Scientist: The target is the cytotoxic domain protein from Carbonactinospora thermoautotrophica.

Target sequence: MVLDDEPPAEAEPKKERVKPDCTKADAKFWKSPRPFRGKYKADGERVYYWDYTHNDLEVFDMNGKHLGSAHPDTGEMIKGPKGYRIRL

Starting binder: SFARFKRAFARLYPLLTPEQRAEYERAVARGLRENPGLSKRDREDYPYIEFMFMIHKVKKRRAAQ

Backbone model:
């Protein structure tokens, strides 16, 4: 088989490179916000949605503007905003 | 903590206009109706979550005036 050229050498190690490995059942921060309007959770300041693709939380402001992604165990922001909005 | 949302409610709910209060009550009723499987705690807490969105909306409307 053709060997893989190399790992991505240009990828600078930052906190957001670490993909969360927690489960939805065990994620500590995910337990604190309350169920809100269908599949979201909210804490009165932010709205959260579990992203199964990246195993992190999509975070929105109270207007539905995407603020970034957070680690489900810590609530720490690990990705920046993607410039989209959900309807709240 | 969640207690601060309950304190905010006690302070600010009486200040809503009748129209704002009706809008808020409709949002709470709709949310509870659409989520019938909520735990007792989550049903009891839901009005306070919706209230924080209502006061955010009121503040936003005032800032746009």
């Amino acid at each position: 088989m053709v060997l893989d050229d190399e790992p991505p050498a240009e990828a600078e190690p930052k906190k957001e490179r670490v993909k969360p490995d927690c489960t939805k059942a065990d994620a500590k921060f995910w337990k604190s916000p309350r169920p809100f309007r269908g599949k979201y959770k909210a804490d009165g300041e932010r709205v959260y949605y579990w992203d199964y693709t990246h195993n992190d939380l999509e975070v929105f402001d109270m207007n539905g503007k995407h603020l970034g992604s957070a680690h489900p165990d810590t609530g720490e922001m690990i990705k920046g905003p993607k410039g989209y909005r959900i309807r709240l | 903590s969640f207690a601060r949302f309950k304190r905010a409610f006690a302070r600010l709910y009486p200040l809503l206009t009748p129209e704002q209060r009706a809008e808020y009550e409709r949002a709470v009723a709709r949310g509870l109706r659409e989520n019938p499987g909520l735990s007792k705690r989550d049903r009891e807490d839901y009005p306070y979550i919706e209230f924080m969105f209502m006061i955010h909306k009121v503040k936003k409307r005032r800032a746009a005036q």

Colleague: Every structure and outcome here comes from computation, not from an assay.

Scientist: Binder F5, in helix 1, rests against target D43 and G44. How's binding affected by F5N?

Colleague: Very positively, in the prediction, so this becomes the working design. N5 hydrogen-bonds to the backbone of target D43, and binder R41 gains a bond to the backbone of target K31. A small amide probably suits the polar loop better than an aromatic ring.

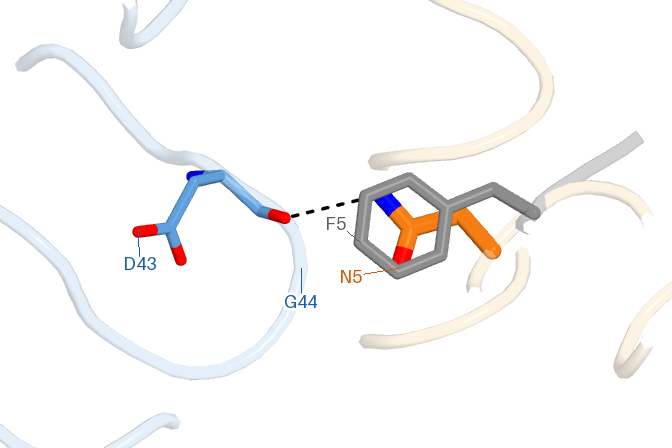
F5N beside target D43 and G44, with the old side chain gray, the new one orange and target residues blue. Dashes in these pictures mark polar contacts in a single prediction; only those that persist from model to model count as bonds in the text.

Scientist: In helix 3, binder I49 touches target R34, F36 and A42. Does I49F weaken the interaction?

Colleague: Yes, it is predicted to weaken it greatly, so I49 stays. No reliable bound arrangement emerges; the ring may be too bulky for this space.

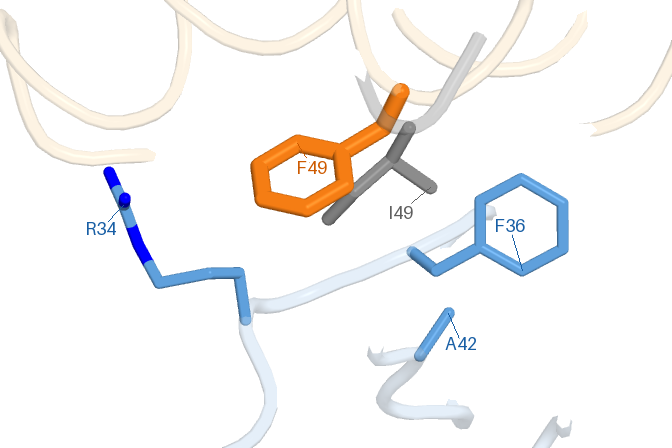
I49F with target R34, F36 and A42.

Scientist: Binder R41 bonds to the target's K31 backbone but lies against its R34, another positive charge. Does R41E hurt binding?

Colleague: Yes, it hurts predicted binding, and R41 stays. E41 forms a salt bridge with target R34, but the backbone bond disappears. The new charge pair apparently does not repay what arginine provides.

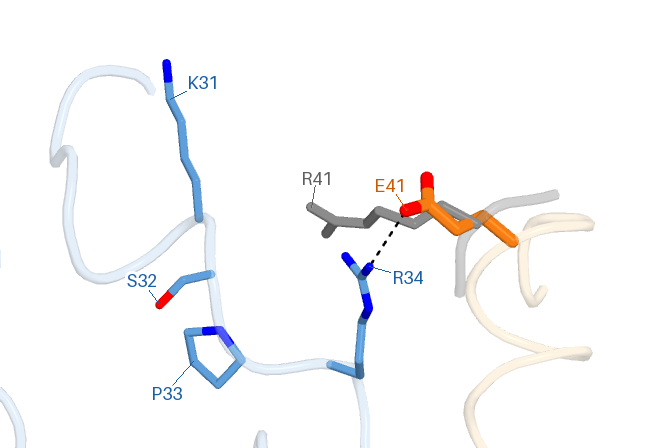
R41E with target K31 through R34.

Scientist: Binder D42 sits against target P35. How would binding shift with D42R?

Colleague: It would be expected to weaken, so D42 stays. R42 hydrogen-bonds to the backbone of target K31 and P33, but approaches the target's positive R34 and K41, while binder R41 loses its backbone bond. Repulsion and competition between neighbors may outweigh the added contacts.

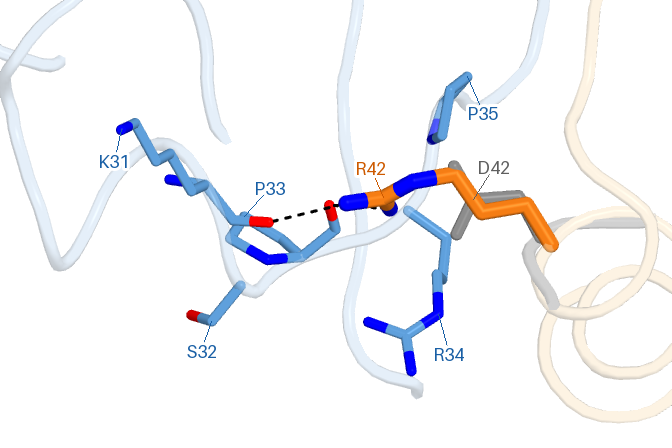
D42R with target K31 through P35.

Scientist: Binder A27, in helix 2, only grazes target R37. How's binding affected by A27I?

Colleague: Positively, as modelled, and I27 joins the working design. It makes no lasting target contact, though binder E50 now touches target F36, and binder F53 trades target R37 for V47. The benefit may be indirect, through packing within the binder.

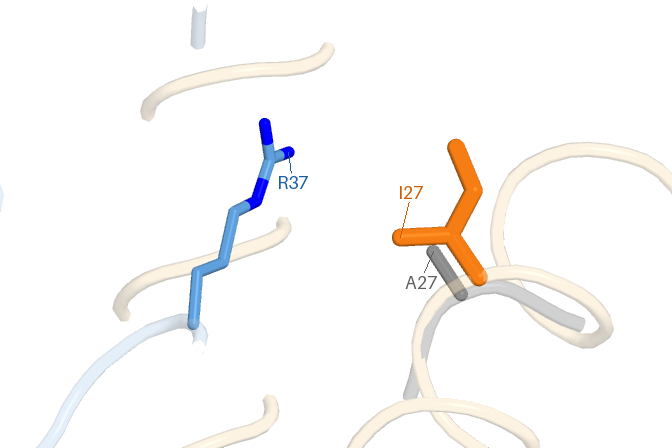
A27I with target R37.

Scientist: Binder M52, in helix 3, covers target G44. Does M52H weaken the interaction?

Colleague: Yes, the computed interaction is far weaker, with no dependable placement of the binder, so M52 stays. Glycine leaves its backbone accessible, and flexible methionine may lie across it better than a rigid, polar ring.

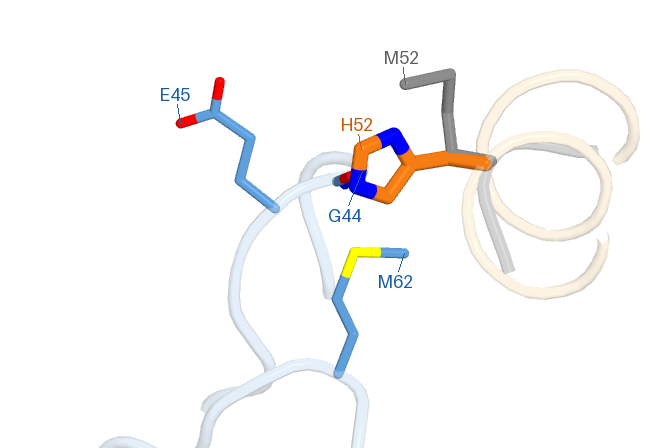
M52H with target G44, E45 and M62.

Scientist: Binder F53 nestles among target F36, V47, M62 and L88. Does F53M hurt binding?

Colleague: Yes, predicted binding suffers badly, and F53 stays. The complex is too uncertain to read contacts from. Methionine is hydrophobic too, but probably cannot fill this patch as a broad, flat ring does.

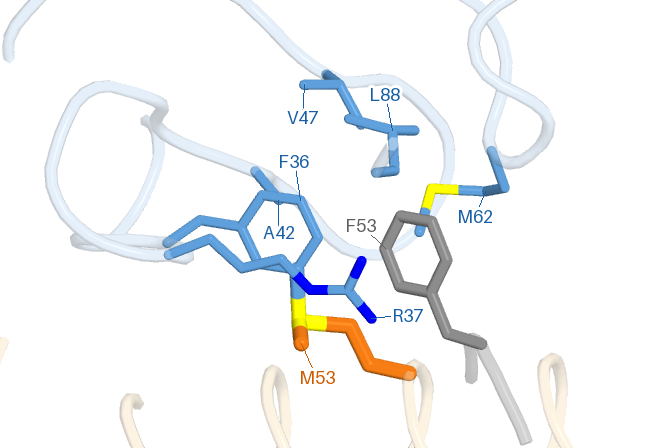
F53M with target F36, V47, M62 and L88.

Scientist: Binder K60 touches and hydrogen-bonds to target N63. How would binding shift with K60A?

Colleague: It is predicted to stay about the same, so the working design keeps K60. Alanine hardly reaches target N63, and binder H56 also loses its bond to that residue. These bonds seem to add little, perhaps because water competes for them.

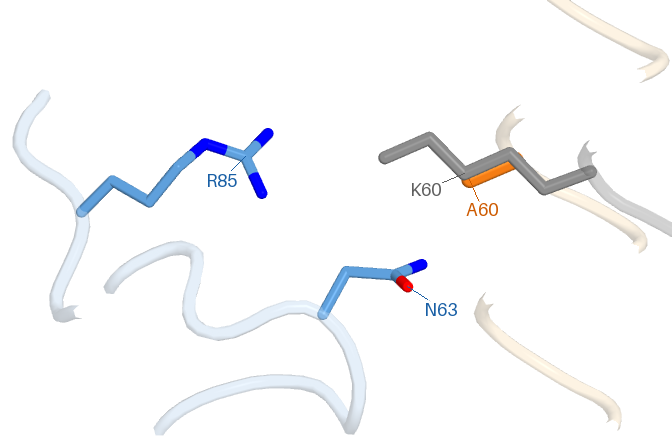
K60A with target N63 and R85.

Scientist: Back to binder I49, against target R34, F36 and A42. How's binding affected by I49L?

Colleague: Very negatively, by the prediction, so I49 remains. Leucine touches target R34 and P35 but loses F36 and A42. The two side chains are the same size, which suggests that the position of the branch matters.

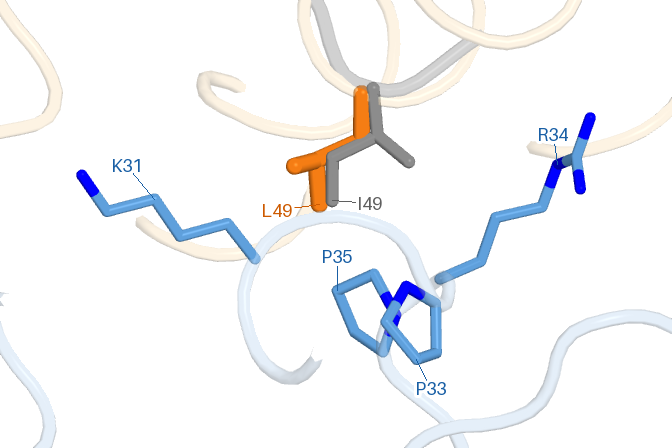
I49L with target K31, P33, R34 and P35.

Scientist: Binder E50 leans on target F36 and forms a salt bridge with target R37. Does E50Y weaken the interaction?

Colleague: Yes, the modelled interaction weakens sharply, and E50 stays. Tyrosine keeps neither contact, and binder Y46 also comes off target F36. The charge pair likely helps seat this stretch of helix 3.

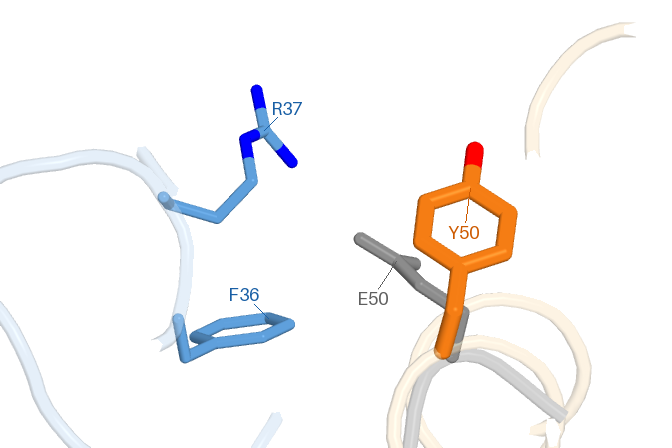
E50Y with target F36 and R37.

Scientist: Does I49T, at the binder's contact with target R34, F36 and A42, hurt binding?

Colleague: Yes, it is predicted to hurt severely, so the mutation is dropped. No trustworthy complex appears. Threonine branches like isoleucine but is smaller and polar, so branching alone seems insufficient. Together, the three substitutions suggest a need for both isoleucine's shape and its hydrophobicity.

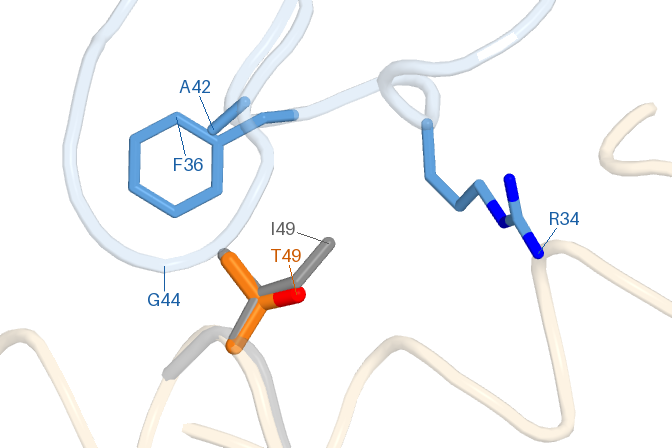
I49T with target R34, F36, A42 and G44.

Scientist: How would binding shift if binder M52, lying over target G44, took on M52S?

Colleague: It is expected to weaken greatly, so M52 remains. The binder's position becomes uncertain. Serine is probably too short to cover the glycine, and with histidine also faring poorly, a long, flexible, nonpolar chain looks preferred.

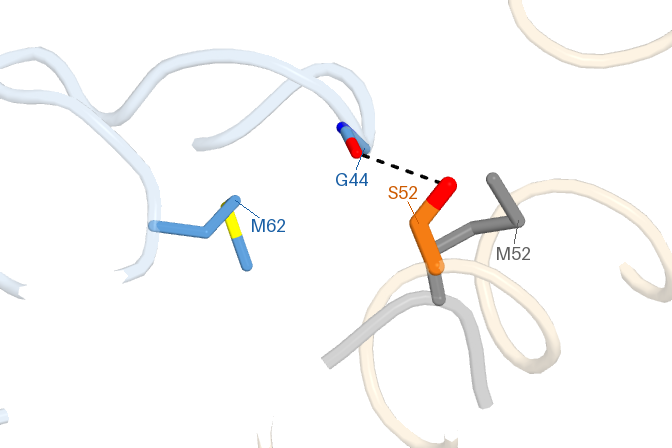
M52S with target G44 and M62.

Scientist: Binder Q20, in helix 2, has no consistent contact with the target. How's binding affected by Q20E?

Colleague: Positively, in the prediction, and this step carries E20 into the working design. It makes no consistent contact either. Elsewhere, binder D42 gains a salt bridge with target R34, and binder F53 reaches target A42 and G44, while packing against target N63 loosens. The contacts don't explain how the mutation brings this about.

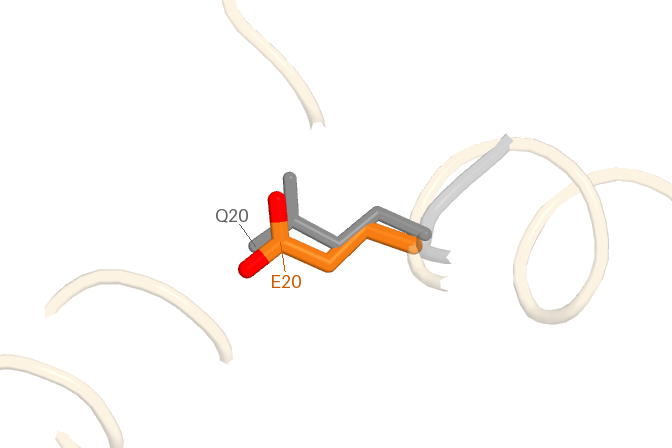
Q20E, with no target residue near enough to be drawn.

Scientist: Binder F2, in helix 1, lies against target R34 and D43. Does F2M weaken the interaction?

Colleague: No, the computed interaction is essentially unaffected, and F2 stays. Methionine only brushes target R34, so the ring's contacts appear dispensable.

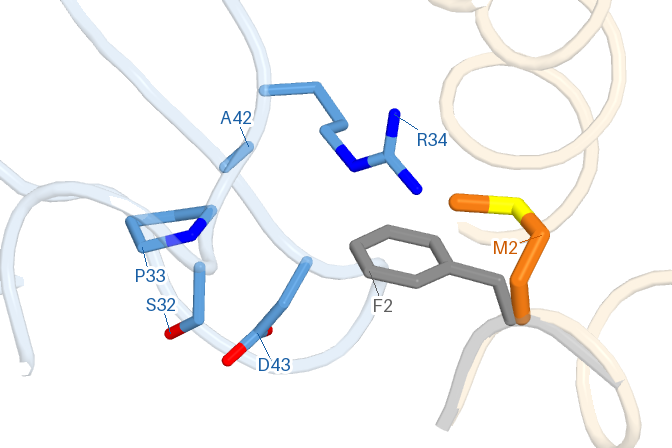
F2M with target R34, A42 and D43.

Scientist: Binder R41 still rests against the like-charged target R34. Does R41Y hurt binding?

Colleague: Yes, predicted binding falls steeply, so R41 remains. There is no convincing bound structure to explain why. Both glutamate and tyrosine remove the repulsion yet do worse, so arginine's reach or hydrogen bonding may matter more.

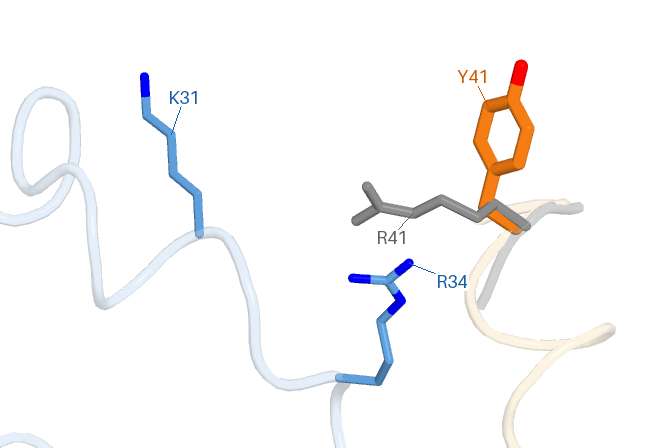
R41Y with target K31 and R34.

Scientist: Binder F53 now contacts target F36, A42, G44, V47, M62 and L88. How would binding shift with F53Y?

Colleague: It would weaken greatly, according to the prediction, so F53 stays. No reliable docking results. Tyrosine adds only a hydroxyl, but this snug, largely nonpolar site may offer it neither room nor a partner.

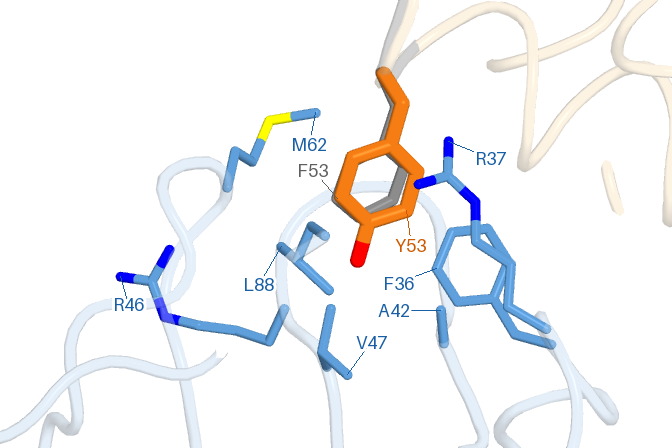
F53Y with target F36, A42, V47, M62 and L88.

Scientist: Which design ranks highest overall?

Colleague: The one carrying F5N+Q20E+A27I, with a confidently modelled interface and far better predicted binding than the start.

Its sequence: SFARNKRAFARLYPLLTPEERAEYERIVARGLRENPGLSKRDREDYPYIEFMFMIHKVKKRRAAQ

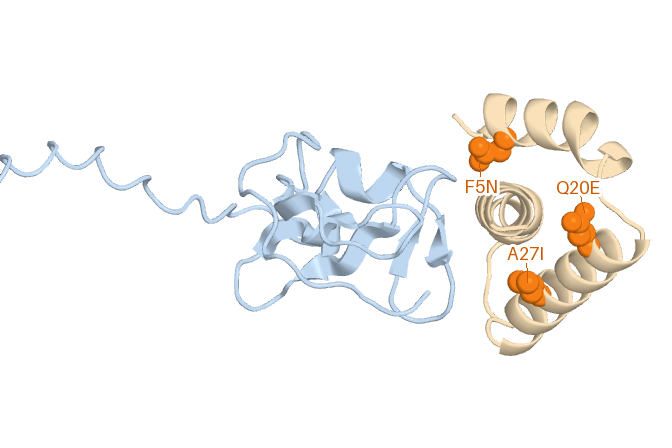
The whole final complex, with the target pale blue, the binder pale orange and the side chains of F5N+Q20E+A27I as orange spheres.

Scientist: What does this target want from a binder?

Colleague: The predictions favor a closely fitted nonpolar face on helix 3: isoleucine at 49 against target R34, F36 and A42, methionine at 52 over target G44, and phenylalanine at 53 among target F36, V47, M62 and L88. Around it, they favor binder E50 paired with target R37, binder D42 near target R34, arginine at binder position 41, and binder N5 bonding to the target's D43 backbone. Binder E20 and I27 appear to help indirectly, while binder positions 2 and 60 tolerate the mutations tried.

They disfavor changing shape or polarity at binder positions 49, 52 and 53, even conservatively, giving up the salt bridge to target R37, or putting a positive charge at binder position 42. Nor does a new salt bridge or hydrogen bond guarantee better predicted binding when it costs an existing contact.